# Mutating a nanobody against a BlaI/MecI/CopY family regulator

The target is a BlaI/MecI/CopY family transcriptional regulator from an unclassified Alistipes.

Target sequence: MKHLTNREEEIMEQFWDRGPLFINDILKALGDLKLHYNTVSTVVRGLEDKGFVDHEQFGNTYRYFPVISREDFSRMSLQNIVGKYFNHSYASVLSMFVEEEKISAEEIRELIAQVEAHSQKEKK

Starting nanobody, numbered sequentially along the chain: QVQLQESGGGLVQPGGSLRLSCSASGSLLDYRNLGWYRQALGKQRELVANISMGGYVIYIDSVKGRFTISRDNAKNMVYLQMNSLKPEDTAVYFCNARRYRPGGPGALEAYWGQGTQVTVSS

Here is the predicted structure of the unmutated complex.
């Protein structure tokens, strides 16, 4: 999976929250006085090259929009981490969170109940 | 509304190849984001590959190097070439077309095909 810089992720959050945007919309949302139009435009075109956004002609300019959803990106990112660092074991990730107290025993019991309910009804 | 129809699924042995096709009832130029998703039995539907209007592609890591997405806008077709198939690729594969209209949250229009079964077993 292609990596995003912190700035690229910040811009993707704008796209995921708002949908289609012009460069000026993104520039205003970021609010960074050191940021210039051409800098934001370059980052957005980089995202397009990576396949995360696309554009359409809108008058004399381009309107950009996300092509990979937040949900798909999150799933791909998690799958990449689990594959690289946890030997494809989601159980290992869960065990780590339990050991780090990020997930309580009660939360685990709730998840098990949800899984059991889903396995009886799971269809397409 | 556009209608999408997948074809090319089937039963193959591990290491085999399949080419999935997706035909659209209207112009794909109106749908700037085209993709393939899959859903294995008992699993959530997951992205496999996406292709933008500009031809930029994204693949999930488990299929990278084995699968190739392409689009033929003139024929209103999207393809997924699947090589070196593994049992874990067994799923129903869905074609997806997306576009944005001006508007607030939820303005994304997404259309799905009915799916085609791919089964990889010896």
């Amino acid at each position: 999976m292609k990596h995003l810089t912190n700035r690229e992720e910040e811009i993707m959050e704008q796209f995921w929250d708002r949908g289609p945007l012009f460069i000026n919309d993104i520039l205003k949302a970021l609010g960074d006085l050191k940021l210039h139009y051409n800098t934001v435009s370059t980052v957005v075109r980089g995202l397009e090259d990576k396949g995360f956004v696309d554009h359409e002609q809108f008058g004399n300019t381009y309107r950009y929009f996300p092509v990979i959803s937040r949900e798909d990106f999150s799933r791909m990112s998690l799958q990449n981490i689990v594959g690289k660092y946890f030997n494809h074991s989601y159980a290992s990730v869960l065990s780590m969170f339990v050991e780090e107290e990020k997930i309580s025993a009660e939360e685990i019991r709730e998840l098990i109940a949800q899984v059991e309910a889903h396995s009886q009804k799971e269809k397409k | 509304q556009v209608q999408l129809q997948e074809s090319g699924g089937g039963l193959v042995q591990p290491g085999g190849s399949l080419r999935l096709s997706c035909s659209a009832s209207g112009s794909l130029l109106d749908y700037r984001n085209l993709g393939w998703y899959r859903q294995a039995l008992g699993k959530q539907r997951e992205l496999v590959a996406n292709i933008s209007m500009g031809g930029y592609v994204i693949y999930i890591d488990s299929v990278k190097g084995r699968f190739t997405i392409s689009r033929d806008n003139a024929k209103n077709m999207v393809y997924l070439q699947m090589n070196s198939l593994k049992p874990e690729d067994t799923a129903v594969y869905f074609c997806n077309a997306r576009r944005y209209r001006p508007g607030g949250p939820g303005a994304l229009e997404a259309y799905w095909g009915q799916g085609t079964q791919v089964t990889v077993s010896s």

All structures and binding outcomes here are computed predictions, not experimental measurements.

## 1. Position 53 in CDR2

With arginine in place of the binder's Met53, predicted binding is reduced. Met53 uses its backbone to hydrogen bond with Asp54, on a target strand. Arginine might seem a natural partner for that acid, but the variant has no reliable placement on the target, so the cause is unclear. The starting design remains the running best.

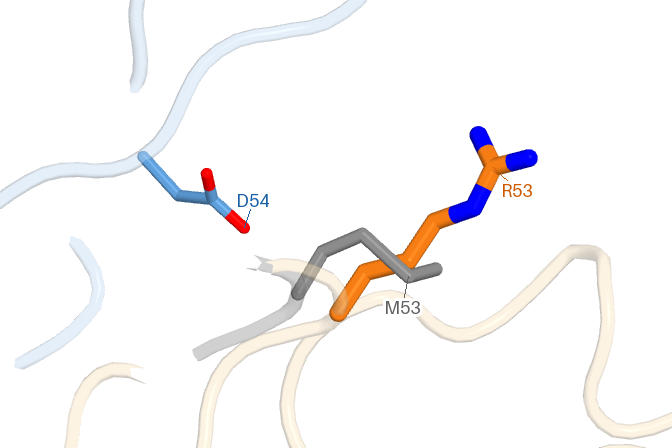
Arginine in place of Met53 near the target's Asp54, with the old side chain gray, the new one orange and target residues blue. Only one of the repeated predictions is pictured each time, with dashes for its possible hydrogen bonds; a bond that most other predictions lack is treated as absent in the text.

## 2. Position 32 in CDR1

Leucine in place of the binder's Arg32 is predicted to improve binding. The arginine lies against the target's Glu56 and Phe65, whereas leucine makes no lasting contact. Elsewhere, the binder's Met53 now rests against the target's Asp54, and its Tyr100 reaches the target's Gly19. The benefit may therefore be indirect, with a smaller, uncharged side chain letting neighboring loops settle. This variant becomes the running best.

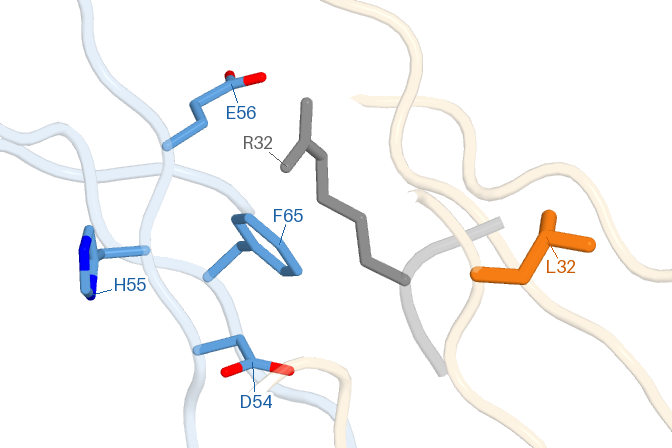
Leucine in place of Arg32, with the target's Asp54, His55, Glu56 and Phe65.

## 3. Positions 33, 53 and 56

This variant puts lysine in place of the binder's Asn33, arginine in place of Met53 and leucine in place of Tyr56, and it scores far below the running best. Beforehand, Asn33 touches the target's Val67, Met53 meets Asp54 and Phe65, and Tyr56 lies against helical Glu48 and Asp49, hydrogen bonding to the latter. The new complex is too uncertain to read. Arg53 is already unfavorable alone, but the other mutations may add to the loss.

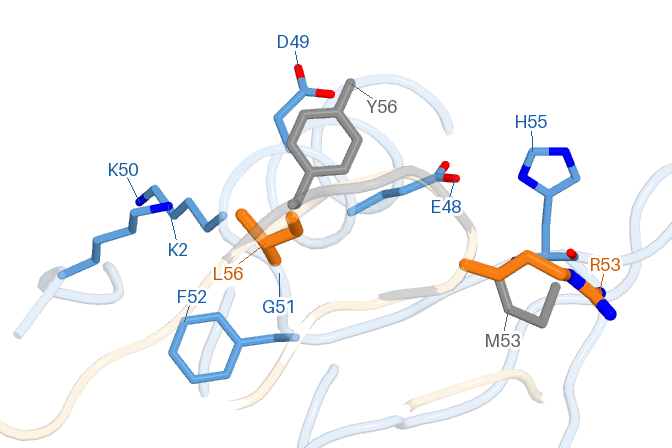
Arginine in place of Met53 and leucine in place of Tyr56, overlaid on the earlier pose near the target's Glu48, Asp49 and His55.

## 4. Positions 56 and 100

Phenylalanine in place of the binder's Tyr56, with valine in place of Tyr100, is strongly disfavored by the calculation. Phenylalanine lacks the hydroxyl available for bonding to the target's Asp49. Valine is much shorter than the CDR3 tyrosine that covers the target's Gly19, Pro20 and Phe65. Either loss could matter, and no dependable binding geometry emerges.

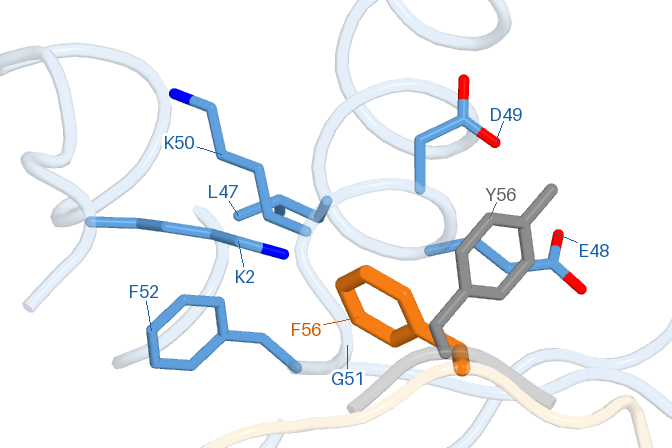
Phenylalanine in place of Tyr56, superimposed on the earlier pose beside the target's Glu48, Asp49 and Lys50.

## 5. Position 52 in CDR2

Arginine in place of the binder's Ser52 is predicted to impair binding severely. Serine only grazes the target's Asp54, yet replacing it leaves the nanobody without a trustworthy placement. A plausible explanation is that the space fits a small side chain and cannot hold arginine, however attractive the nearby negative charge.

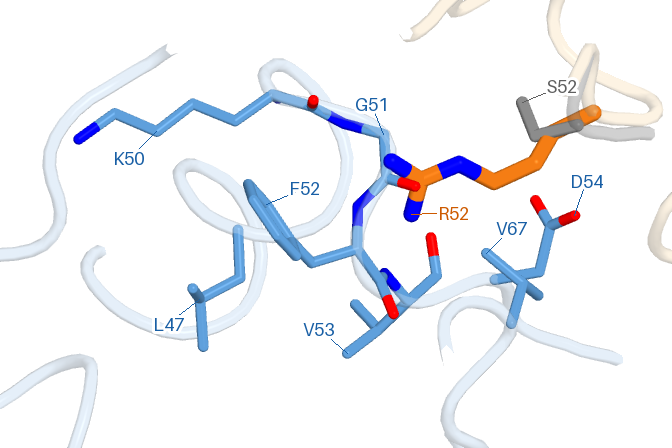
Arginine in place of Ser52, overlaid on the earlier pose near the target's Phe52, Val53, Asp54 and Val67.

## 6. Positions 33, 59 and 98

Predicted binding is sharply reduced with phenylalanine in place of the binder's Asn33 and asparagine in place of both Tyr59 and Arg98. In the running best, Asn33 touches the target's Val67, Arg98 hydrogen bonds to that residue's backbone, and Tyr59 brushes Met76. Crowding by phenylalanine or the loss of arginine's reach could disturb this area, but the variant's geometry is too uncertain to say.

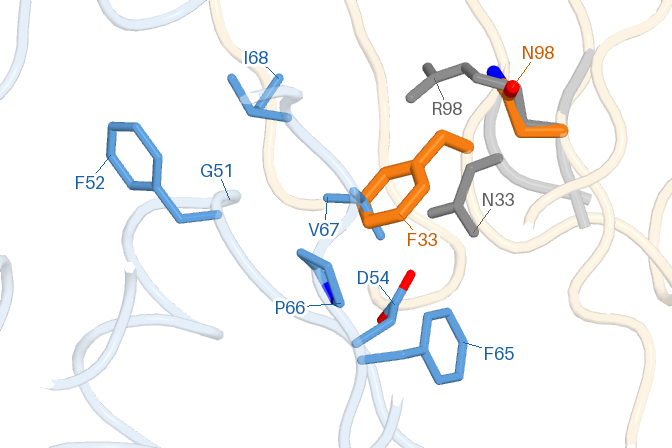
Phenylalanine in place of Asn33 and asparagine in place of Arg98, set on the earlier pose near the target's Phe65, Val67 and Ile68.

## 7. Positions 56, 100 and 102

Methionine in place of the binder's Tyr56, tryptophan in place of Tyr100 and leucine in place of Pro102 are together favored by the calculation. Trp100 still covers the target's Gly19, Pro20 and Phe65, and adds contact with Pro66 and a hydrogen bond to its backbone. A broad ring with an NH donor suits such a patch of nonpolar surface and exposed backbone.

Met56 stays against the target's Asp49 but gives up the hydrogen bond and the Glu48 contact, so that bond is dispensable here. Leu102, like the proline before it, only skims the target's Arg63. Tryptophan is the likeliest contributor, though it is not tested alone. All three mutations enter the running best.

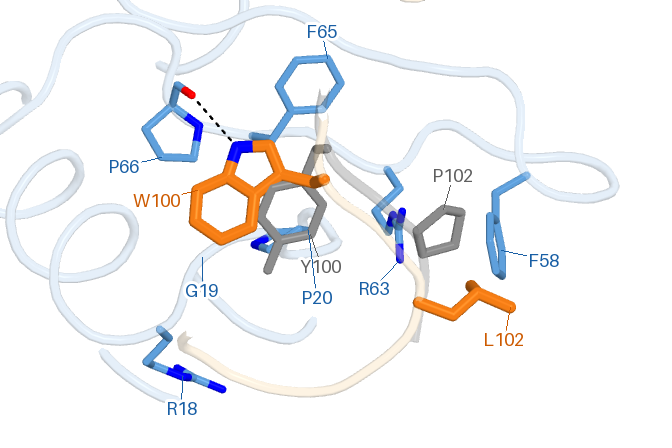
Tryptophan in place of Tyr100 and leucine in place of Pro102, with the target's Gly19, Pro20, Arg63, Phe65 and Pro66.

## 8. Positions 33 and 100

A variant with isoleucine in place of the binder's Asn33 and proline in place of Trp100 scores far below the running best. Asn33 by now hydrogen bonds to the backbone of the target's Val67, as Trp100 does to Pro66. Neither new side chain can donate such a bond, and proline also removes the large ring and constrains CDR3. No convincing complex is available to separate these effects.

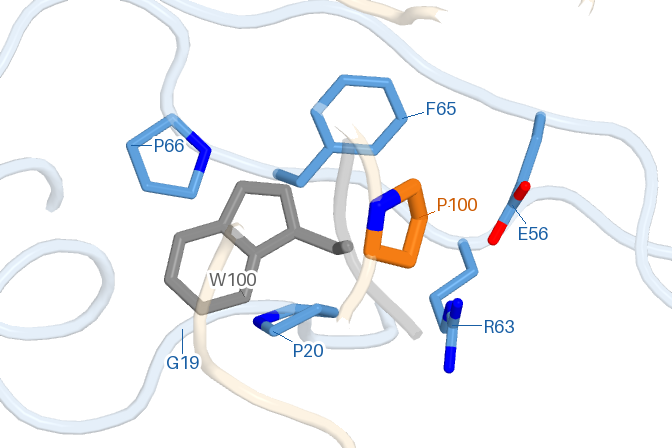
Proline in place of Trp100, superimposed on the earlier pose by the target's Gly19, Pro20, Phe65 and Pro66.

## 9. Positions 52, 57 and 98

The calculation strongly disfavors alanine in place of the binder's Ser52, combined with tryptophan in place of Val57 and glycine in place of Arg98. The original residues respectively rest on the target's Asp54, graze Lys2 and bond to the Val67 backbone. Glycine cannot replace arginine's side-chain bond, and tryptophan adds considerable bulk. With the docking unresolved, this says little about alanine itself.

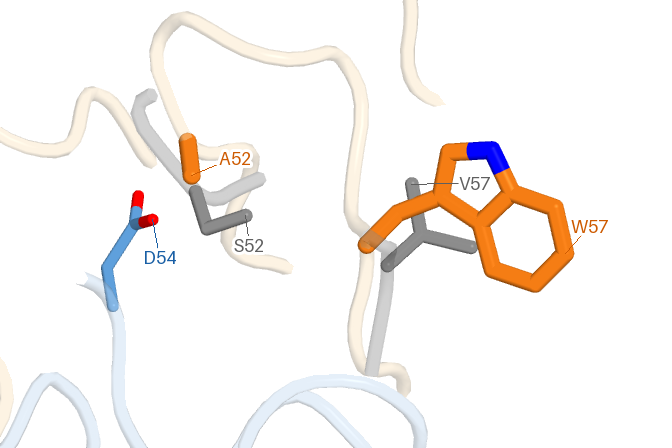
Alanine in place of Ser52 and tryptophan in place of Val57, overlaid on the earlier pose with the target's Asp54.

## 10. Positions 50 and 102

Glycine in place of the binder's Asn50, together with tyrosine in place of Leu102, is predicted to impair binding greatly. Asn50 sits against Ile68 in a target loop, while Leu102 has only a glancing contact with the target's Arg63. Glycine could leave a gap and loosen CDR2, or tyrosine could be hard to accommodate. The modelled arrangement is too doubtful to decide.

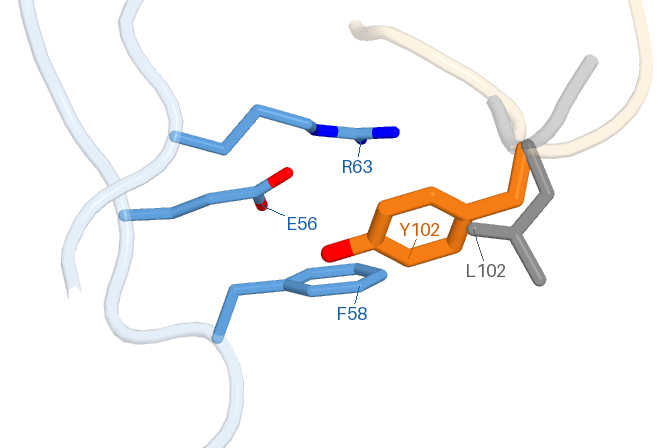
Tyrosine in place of Leu102, set on the earlier pose near the target's Glu56, Phe58 and Arg63.

## 11. Positions 100 and 101

With methionine in place of the binder's Trp100 and glutamine in place of Arg101, predicted binding is greatly reduced. Met100 keeps the target's Pro20 and Phe65 but loses Gly19 and Pro66, including the backbone hydrogen bond. Gln101 drops arginine's faint contact with the target's Arg63, and the binder's Met53 leaves Phe65. The larger change at position 100 suggests that a flexible hydrophobic chain cannot replace the ring, although glutamine may share responsibility.

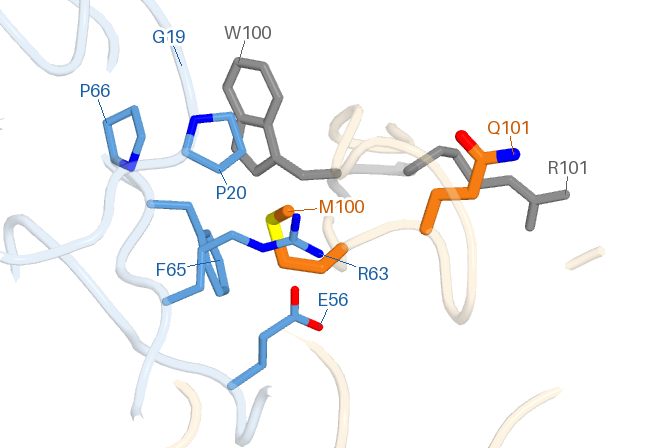
Methionine in place of Trp100 and glutamine in place of Arg101, with the target's Gly19, Pro20, Arg63, Phe65 and Pro66.

## 12. Position 98 in CDR3

Leucine in place of the binder's Arg98 scores far below the running best. It has neither arginine's charge nor a side-chain donor for the target's Val67 backbone, and the complex becomes poorly defined. This single mutation suggests that a long, polar side chain matters here, and that losing Arg98 may also explain variants 6 and 9.

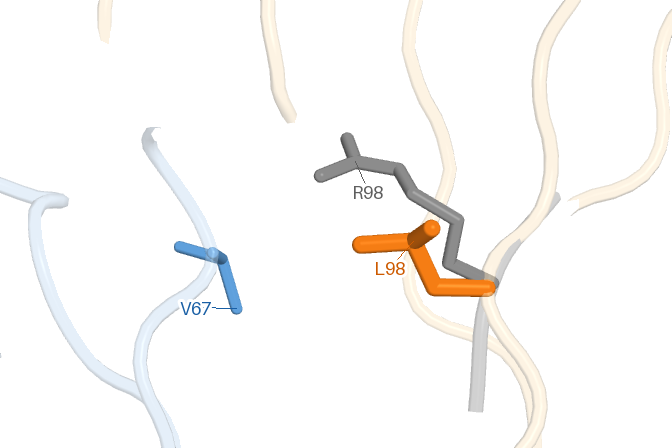
Leucine in place of Arg98, with the target's Val67.

## 13. Position 33 in CDR1

Isoleucine in place of the binder's Asn33 leaves predicted binding essentially unchanged. It trades the hydrogen bond to the target's Val67 for nonpolar contact with Phe65, while still touching Val67. The binder's Leu32 gains contact with the target's Glu56 and Phe65, and its Leu47 with Ile68. Meanwhile, the binder's Asn50 leaves Ile68, and Met53 loses Phe65 and its bond to Asp54.

These shifts appear to cancel, and the running best keeps asparagine. The result also points to proline as the main problem in variant 8.

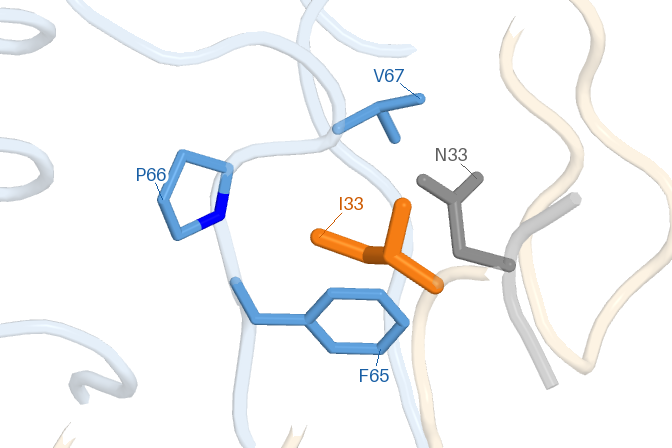
Isoleucine in place of Asn33, with the target's Phe65, Pro66 and Val67.

## 14. Positions 53 and 54

Predicted binding is improved by tyrosine in place of the binder's Met53 together with arginine in place of Gly54. Tyr53 retains the backbone hydrogen bond to the target's Asp54 but loses methionine's contact with Phe65. Gly54 offers only a backbone bond to Asp54, whereas Arg54 lies along the target's Glu48, Asp54 and His55 and forms a salt bridge with Glu48. The binder's Tyr31 also gains contact with the target's Glu56.

The charge pairing is an appealing explanation, though neither mutation is tested separately. Both join the running best.

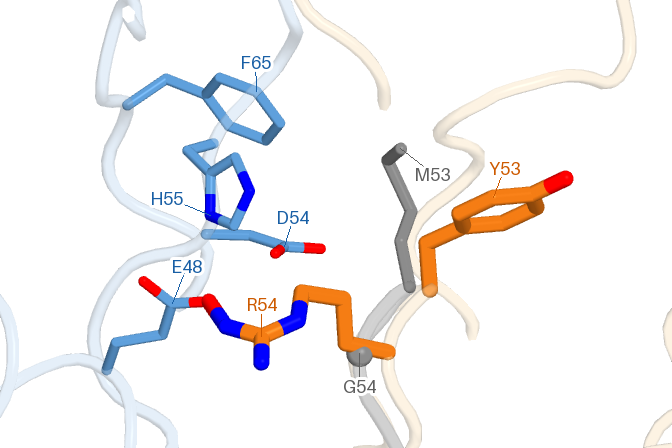
Arginine in place of Gly54 and tyrosine in place of Met53, with the target's Glu48, Asp54, His55 and Phe65.

## 15. Position 99 in CDR3

Glutamate in place of the binder's Arg99 is disfavored by the calculation. Neither residue makes sustained contact with the target. However, the binder's Trp100 loses the target's Gly19 and its hydrogen bond to Pro66, while Pro105 picks up the target's Asp17. Reversing the charge probably shifts CDR3 and unseats the tryptophan, so Arg99 stays.

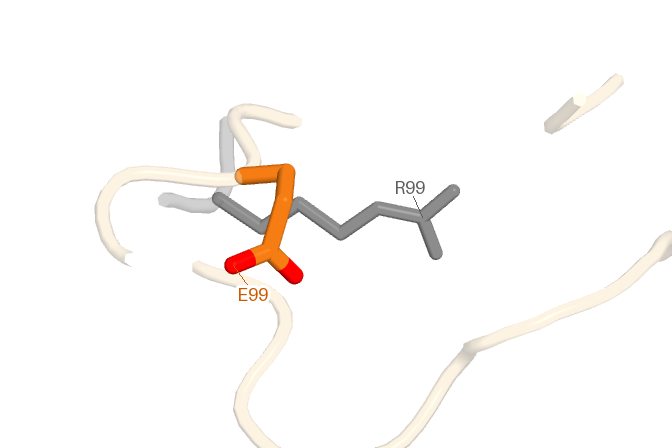
Glutamate in place of Arg99, with no target residue near enough to be drawn.

## The resulting design

The overall best is variant 14, which carries Leu32, Tyr53, Arg54, Met56, Trp100 and Leu102. Its predicted binding is far better than the starting design's, and its interface is modelled with confidence.

Final sequence: QVQLQESGGGLVQPGGSLRLSCSASGSLLDYLNLGWYRQALGKQRELVANISYRGMVIYIDSVKGRFTISRDNAKNMVYLQMNSLKPEDTAVYFCNARRWRLGGPGALEAYWGQGTQVTVSS

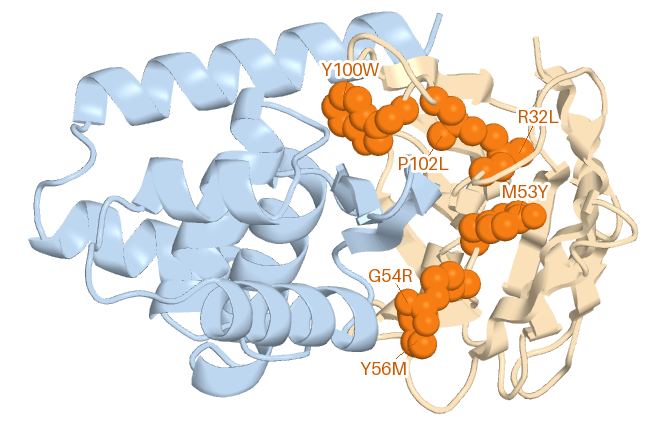
The whole final complex, with the target pale blue, the binder pale orange and side chains that differ from the start as orange spheres.

## What this target wants from a binder

The predictions favor a large aromatic residue at binder position 100. Tryptophan there covers the target's Gly19, Pro20, Phe65 and Pro66 and bonds to the backbone. They also favor keeping Arg98, which bonds to the target's Val67 in earlier designs and forms a salt bridge with Asp72 in the final one. Arg99 appears to support this loop indirectly.

In CDR2, the favored design has small Ser52, arginine at 54 reaching the target's Glu48, and Tyr53 and Met56 alongside. In CDR1, leucine is preferred to arginine at 32, while position 33 accepts asparagine or isoleucine.

Other modelled contacts are never varied. The binder's Ile58 lies against the target's Phe52, Ile68 and Met76, and framework residues Tyr37, Gln44, Glu46 and Asp61 make polar contacts with the target's Asp72, Arg75, Gln79 and Asn80, respectively.

The predictions argue against arginine at binder positions 52 or 53, leucine at 98 and glutamate at 99. Valine, proline and methionine at 100 also fare poorly, though only tested in combinations. Positive charge seems to pay only where it has room and can reach a partner.